# Side-chain swaps in a minibinder against a bacterial inorganic diphosphatase

Target, a bacterial inorganic diphosphatase: MKPDLTSFLGQTVRVIVDRPLGSVHPRHADLVYPVNYGEVPGTVSGDGQPIDAYLLGWDVPMSGAEGVATAVIVRLDDREDKLAVVPPGSHWPDEEIMKAVWFQERYFRVRLLR

Starting design, a 74-residue minibinder: QRPLTPDEERQIAELVRKFRENARELARNGVDLSFSAPFLAMTDEELRAEFRRDGERARIIVRRGRNLVRELNQ

Predicted complex (target, then binder):
Amino acid sequence: MKPDLTSFLGQTVRVIVDRPLGSVHPRHADLVYPVNYGEVPGTVSGDGQPIDAYLLGWDVPMSGAEGVATAVIVRLDDREDKLAVVPPGSHWPDEEIMKAVWFQERYFRVRLLR
Amino acid sequence: QRPLTPDEERQIAELVRKFRENARELARNGVDLSFSAPFLAMTDEELRAEFRRDGERARIIVRRGRNLVRELNQ
Repeated sequence: MKPDLTSFLGQTVRVIVDRPLGSVHPRHADLVYPVNYGEVPGTVSGDGQPIDAYLLGWDVPMSGAEGVATAVIVRLDDREDKLAVVPPGSHWPDEEIMKAVWFQERYFRVRLLR
Repeated sequence: QRPLTPDEERQIAELVRKFRENARELARNGVDLSFSAPFLAMTDEELRAEFRRDGERARIIVRRGRNLVRELNQ
């Protein structure tokens, strides 16, 4: 059973980026990250790994940032859910979140929780 | 990175098996597999090591292949 990430909603979280915006996998040139992607340190998912998070709204490569967890990206058919983290005070409707993460989430059945 | 449990190692082996199964089906049907070419060139041992290093990417790659196989059946 996956942990419930909704407790993060509305909270400020720190994300450490391991896939900076614009980064290309060294063996797969068609895998470009159009957004910063990383993890929330000190957290543990059901698999023992830190929770992964998208940093949306920073339009340059980052090593990390603090932001507000505005949505849970629920992968109905995977063992891991993700967070969408945005700059404080920014407005991110569901459609814009889904568009930003679709490059990776298109392989899963996804629902957003706000 | 912590060592994987035996269950996690079995899951990695299963992802490799699924990757190979999907790749064979796609090749049999003439689908261009250049998107997976670096992985197709690996031995099973090398592929297990790669999938161990990045489990999320491994699951995505297998799902990509599965989706393409499903499209053959439409």

The site on the target combined charged and aromatic surfaces. One loop presented His25, Arg27, His28, Asp30 and Leu31, another carried Asp47, and a third ran from Asp77 to Glu80. Strands supplied Arg19, Asp52, Arg75 and Lys82, while Gln104, Tyr107 and Phe108 formed a largely aromatic patch. The starting binder met this site mainly through helix 4, with helices 2 and 3 facing target Arg27 and His28. Every structure and every verdict on binding below came from computation rather than experiment. Each mutant was made from, and compared with, the best design up to that point, called the reference.

## E8Q+S36A+I61L+R70E

The E8Q+S36A+I61L+R70E mutant came out ahead in the prediction and became the reference. Binder Glu8 in helix 1 had only grazed target Asp47, and none of the four new side chains held a steady contact. Removing a negative charge near Asp47 may have helped, but the contacts did not explain the gain, and no single swap could be credited.

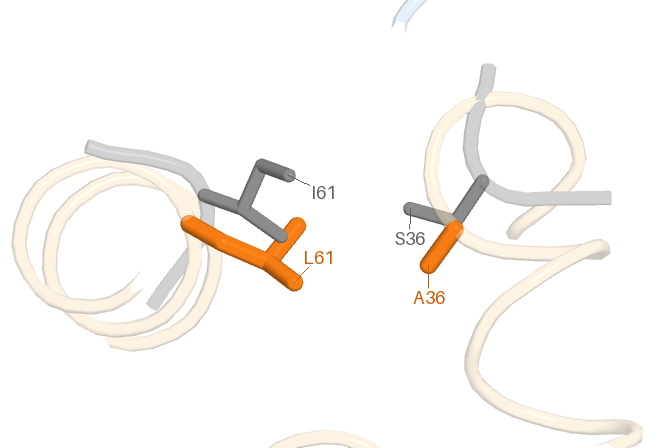
The I61L and S36A swaps, with old side chains in gray and new ones in orange; target residues, blue in other close-ups, were too distant to draw. These views use one predicted model apiece and draw its polar contacts as dashes; the text counts only contacts that most of the models share.

## E56D+R59P+R64M+R66K

Predicted binding was far weaker for E56D+R59P+R64M+R66K, which was set aside. In the reference, binder helix 4 formed salt bridges from Glu56 to target Arg75 and Lys82, from Arg59 to target Asp78 and Glu80, and from Arg64 to target Asp30. Binder Arg66 had no stable partner. The mutant could not be placed reliably on the target. Proline may have disrupted the helix, although its effect could not be separated from those of the other swaps.

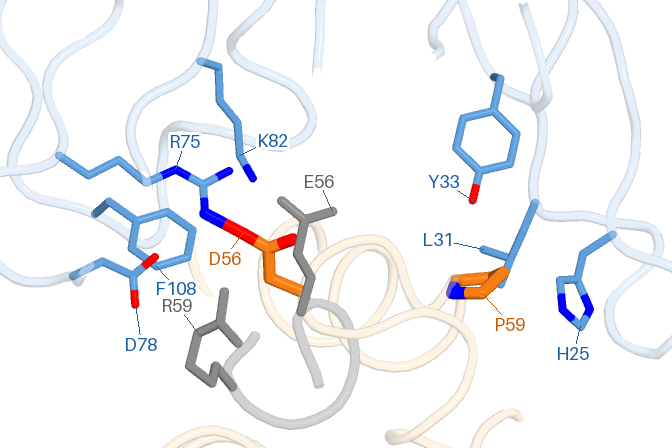
E56D and R59P with target His25, Leu31, Tyr33, Arg75, Asp78, Lys82 and Phe108.

## F39E

F39E was predicted to be beneficial and was carried forward. Binder Phe39 in helix 2 had rested against target His28, whereas Glu39 hydrogen-bonded to it. His28 also gained packing from binder Pro38 and a hydrogen bond from the backbone of binder Phe35, although binder Arg59 lost its salt bridge to target Glu80. A carboxylate probably suited this polar, basic stretch of the target better than a phenyl ring did.

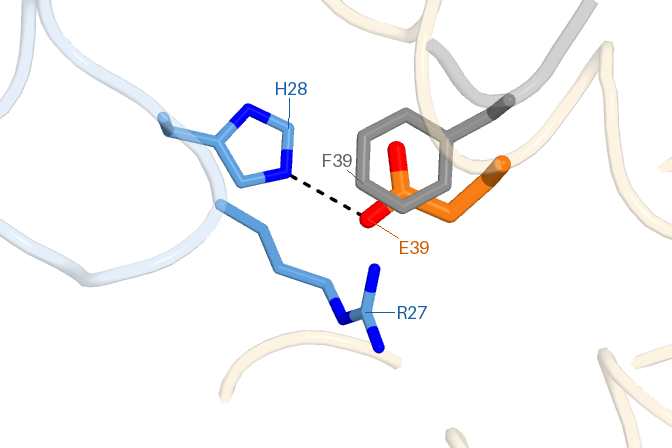
F39E beside target Arg27 and His28.

## R59E

The calculation strongly disfavored R59E, and the arginine was retained. Binder Arg59 had formed salt bridges with target Asp47 and Asp78 and lain against Asp78 and Glu80. Glu59 made no lasting contact, and the binder shifted. Although target Arg75 and Lys82 were also nearby, the acidic residues appeared to set the charge preference at this position.

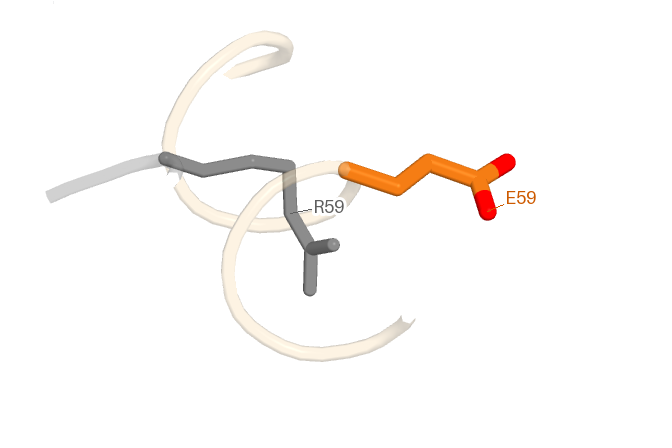
R59E, with the old binder overlaid on the new pose and no target residue near enough to draw.

## R53K+I60R

R53K+I60R came out far behind in the prediction and was dropped. Binder Arg53 had sat near the like charge of target Arg27, while binder Ile60 had nestled against target Gln104, Tyr107 and Phe108. No reliable pose emerged for the mutant. Because lysine preserved the charge at position 53, the likelier cause was a long, charged arginine replacing a compact hydrophobic group on the aromatic patch, though neither swap was tested alone.

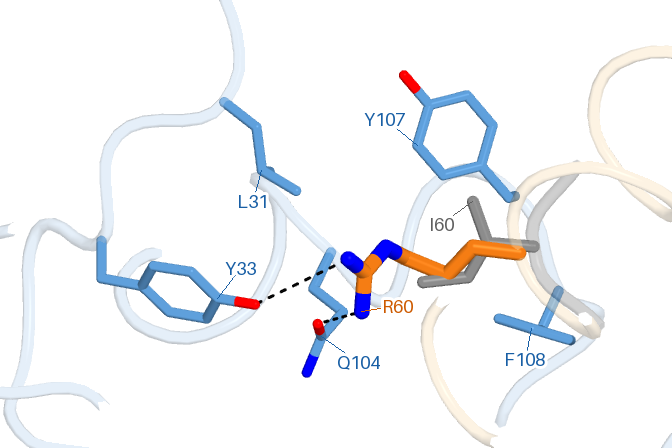
I60R among target Leu31, Tyr33, Gln104, Tyr107 and Phe108.

## N67V

N67V greatly reduced predicted binding, so the reference stood. Binder Asn67 in helix 4 had hydrogen-bonded to the backbone of target Tyr107, and Val67 found no steady partner. A valine side chain cannot make that bond, and its branched shape is a poor fit for helices. The size of the loss suggested that the amide helped to anchor this end of helix 4.

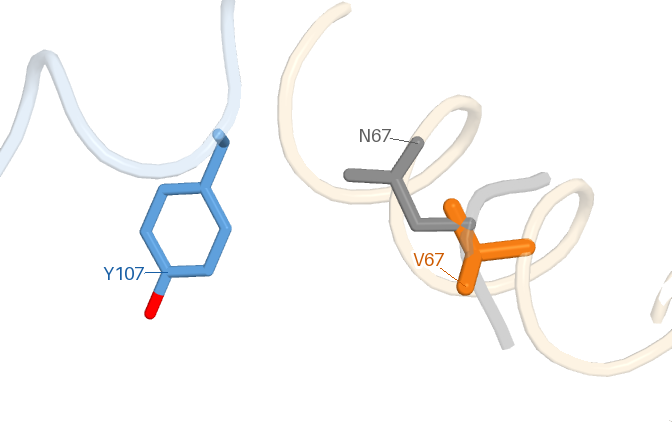
N67V next to target Tyr107.

## R24A+R57M

Predicted binding was improved by R24A+R57M, and both swaps entered the reference. Binder position 24 in helix 1 had no stable contact in either form. Met57 kept the packing of Arg57 against target His25 and His28 but gave up hydrogen bonds to target Tyr33 and Gln104. Meanwhile, binder Leu61 came to rest on His28, and binder Arg64 regained a salt bridge to target Asp30. A flexible, uncharged side chain may have fitted the histidines better, but a contribution from Ala24 could not be excluded.

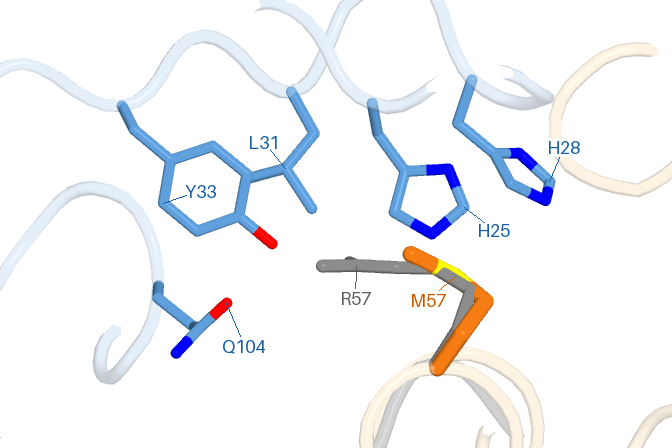
R57M with target His25, His28, Leu31, Tyr33 and Gln104.

## Q8W+E50M

Q8W+E50M was predicted to be neutral and was not adopted. Binder Trp8 lay against target Asp47, as Gln8 did in the reference. In helix 3, Met50 preserved the packing of Glu50 against target Arg27 but lost the salt bridge. Binder Glu39 then paired with Arg27, which may have compensated.

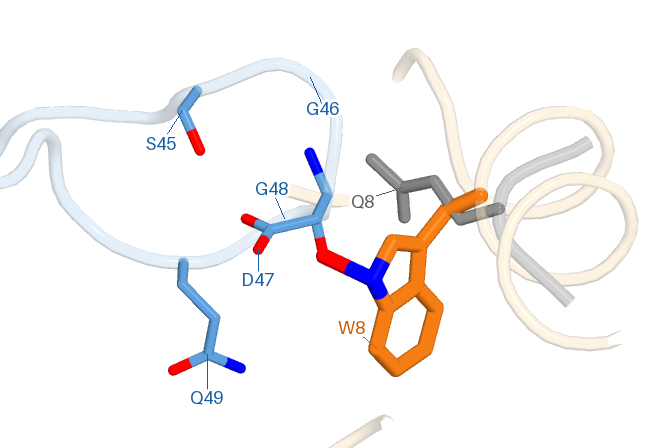
Q8W beside the target loop from Ser45 to Gln49.

## E56S

E56S left predicted binding essentially unchanged, and Glu56 stayed in the reference. The binder glutamate had formed salt bridges with target Arg75 and Lys82 and a hydrogen bond with Gln104, while lying close to the like charge of Asp52. Ser56 instead hydrogen-bonded to target Tyr37, and binder Arg59 recovered its salt bridge to target Glu80. The Glu56 salt bridges therefore seemed dispensable, perhaps because new contacts and relief of repulsion offset their loss.

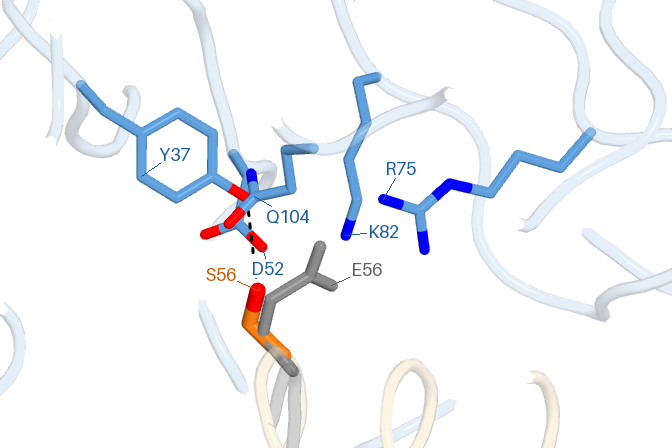
E56S among target Tyr37, Asp52, Arg75, Lys82 and Gln104.

## Q8E

Q8E, a return to the starting residue, came out about level in the prediction and was not kept. Binder Gln8 had leaned on target Asp47, whereas Glu8 only brushed Asp47 and Gly48. Together with the tryptophan mutant, this suggested a tolerant position and cast doubt on charge removal as the source of the first mutant's gain.

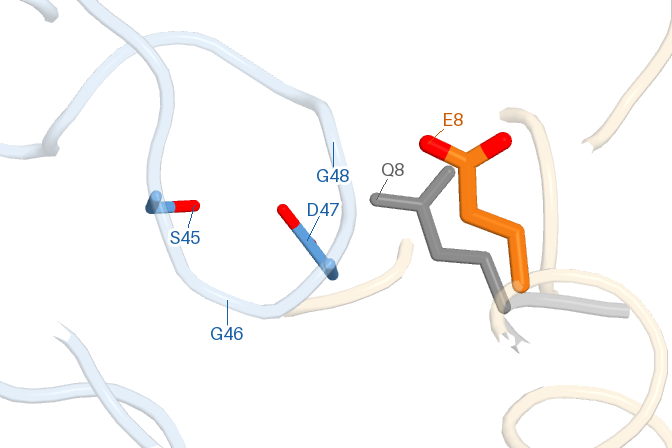
Q8E near target Ser45, Gly46, Asp47 and Gly48.

## E56K+R59M

E56K+R59M was predicted to be severely deleterious and was discarded. The mutant had no dependable placement on the target. In the reference pose, binder Lys56 would have brought a positive charge toward target Arg75 and Lys82, and Met59 could not have maintained the salt bridges to target Asp47 and Asp78. Either change might have accounted for the loss.

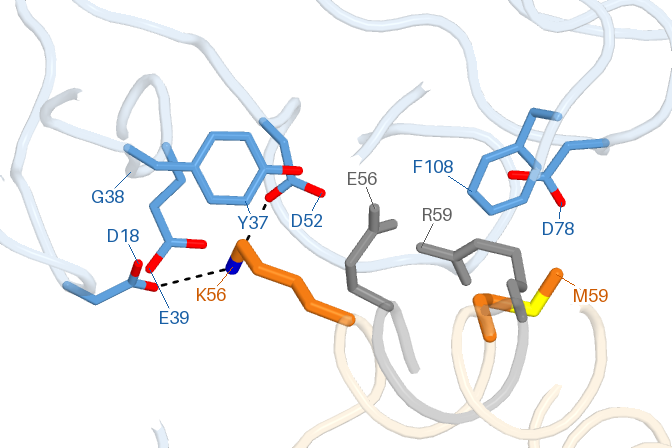
E56K and R59M with target Asp18, Tyr37, Gly38, Glu39, Asp52, Asp78 and Phe108.

## R2W+L4H+E39Q+L61T

With R2W+L4H+E39Q+L61T, predicted binding was much weaker, and none of the swaps was retained. Binder positions 2 and 4 lost contacts that had been marginal already. Binder Glu39 had hydrogen-bonded to target His28 and Leu61 had packed against it, but Gln39 and Thr61 only skimmed that residue. The pose shifted, and binder Pro38 also left His28. A loosened hold on this histidine was a plausible cause, although the swaps were not separated.

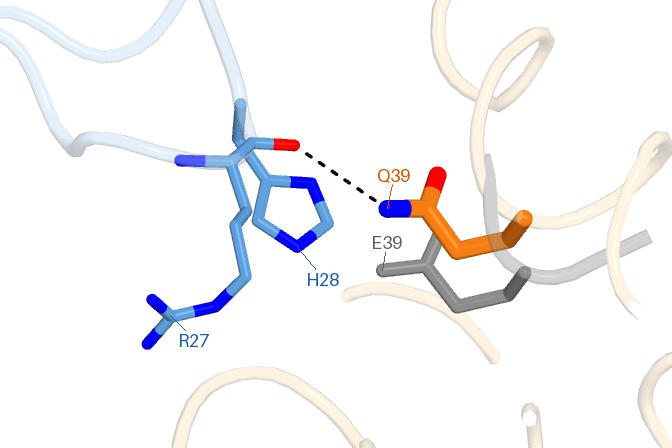
E39Q beside target Arg27 and His28.

## E50K+R63G

E50K+R63G fell far behind in the prediction, leaving the reference in place. Binder Glu50 had paired with target Arg27, and binder Arg63 had bonded to target Asp77 while lying across Tyr107 and Phe108. The mutant adopted a different pose, with Lys50 near target Arg106 and Gly63 out of steady contact. Repulsion between Lys50 and Arg27 may have displaced the binder, and glycine may have both loosened helix 4 and removed its packing at position 63.

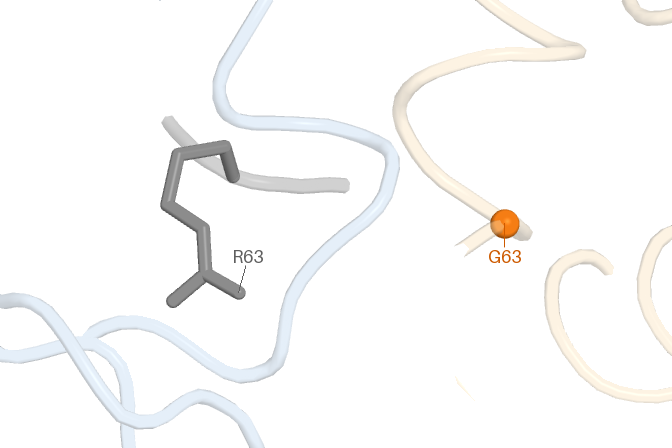
R63G, with the old binder superimposed on the new pose and no target residue within drawing range.

## D7L+R63A

D7L+R63A was favored by the calculation and became the reference. Binder Asp7 had only grazed target Arg79, and Leu7 made no stable contact. Ala63 still packed against target Tyr107 and Phe108, while binder Arg66 took over the salt bridge and backbone hydrogen bond that Arg63 had made with target Asp77. Unlike glycine, alanine favors helices and offers a methyl group to neighboring rings. This, with the handover to Arg66, may have explained the gain, although R63A was not tested without D7L.

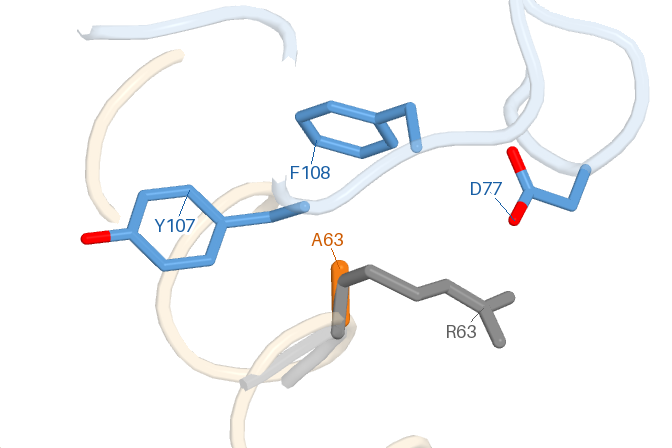
R63A with target Asp77, Tyr107 and Phe108.

## A36V

A36V reduced predicted binding and was not carried forward. Ala36, in a binder loop, had lightly touched target His28, whereas Val36 held no steady contact. Binder Pro38 lost its packing against His28, and binder Arg66 lost its hydrogen bond to the backbone of target Asp77. The bulkier, branched side chain may have acted indirectly by altering the loop leading into helix 2.

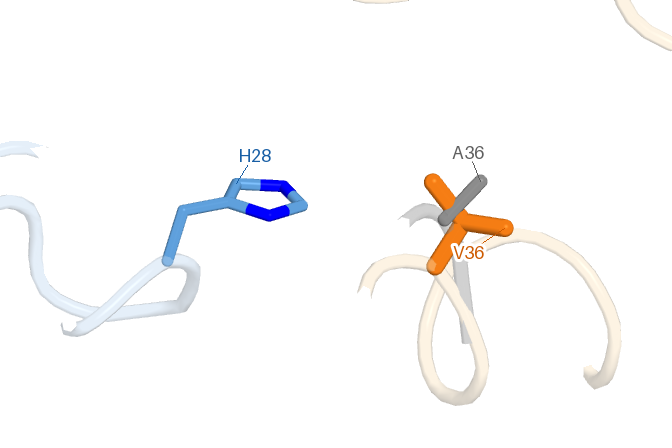
A36V near target His28.

## L61F+R64W

L61F+R64W was strongly disfavored by the calculation and was rejected. Binder Phe61 still met target His28, and Trp64 still met target Tyr107, but tryptophan could not replace the salt bridge from Arg64 to target Asp30. Binder Met57 also moved from target His28 toward Leu31, and binder Arg59 lost its salt bridge to target Asp47. The lost charge, crowding by the larger rings, or both may have been responsible.

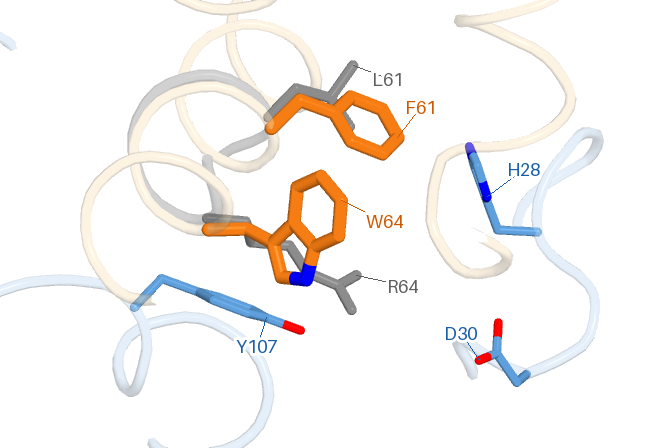
R64W and L61F with target His28, Asp30 and Tyr107.

## The combined swaps

The best design overall was the D7L+R63A mutant, which carried D7L+E8Q+R24A+S36A+F39E+R57M+I61L+R63A+R70E relative to the start. Its predicted binding was far stronger than that of the starting design, and its interface was modelled with confidence.

Final design: QRPLTPLQERQIAELVRKFRENAAELARNGVDLSFAAPELAMTDEELRAEFRRDGEMARILVARGRNLVEELNQ

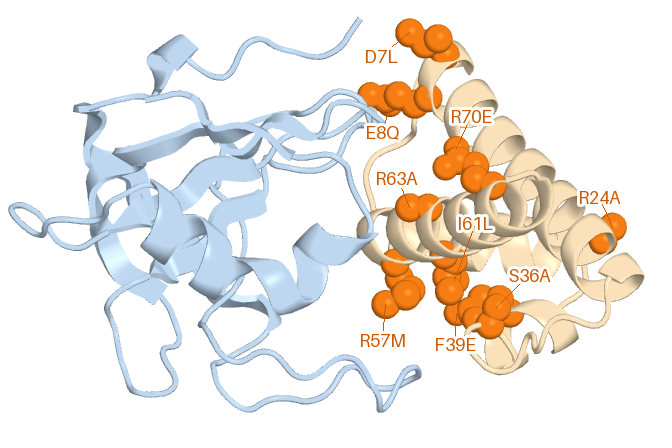
The whole final complex, with the target in pale blue, the binder in pale orange and side chains that differ from the start as orange spheres.

## What the predictions favored

The predictions favored a binder whose helix 4 combined compact nonpolar side chains with well-placed polar ones. Binder Ile60 and Ala63 covered target Tyr107 and Phe108, while binder Met57 and Leu61 met the histidine loop. Single swaps most clearly supported a positive charge at binder position 59, facing target Asp47 and Asp78, and a hydrogen-bonding side chain at 67, facing the Tyr107 backbone. Binder Arg64 and Arg66 paired with target Asp30 and Asp77, respectively. Outside helix 4, the acidic binder residues Glu39, Glu50 and Asp54 surrounded target Arg27, with Glu39 also engaging His28, and alanine was preferred to valine at 36. Position 8 was permissive, and 56 accepted glutamate or serine.

The calculation argued against an acid at binder position 59 and valine at 67. With less certainty, since these swaps came in combinations, it also disfavored proline or glycine in helix 4, lysine at 50 or 56, arginine at 60, large aromatics at 61 and 64, and changes that loosened the hold on target His28.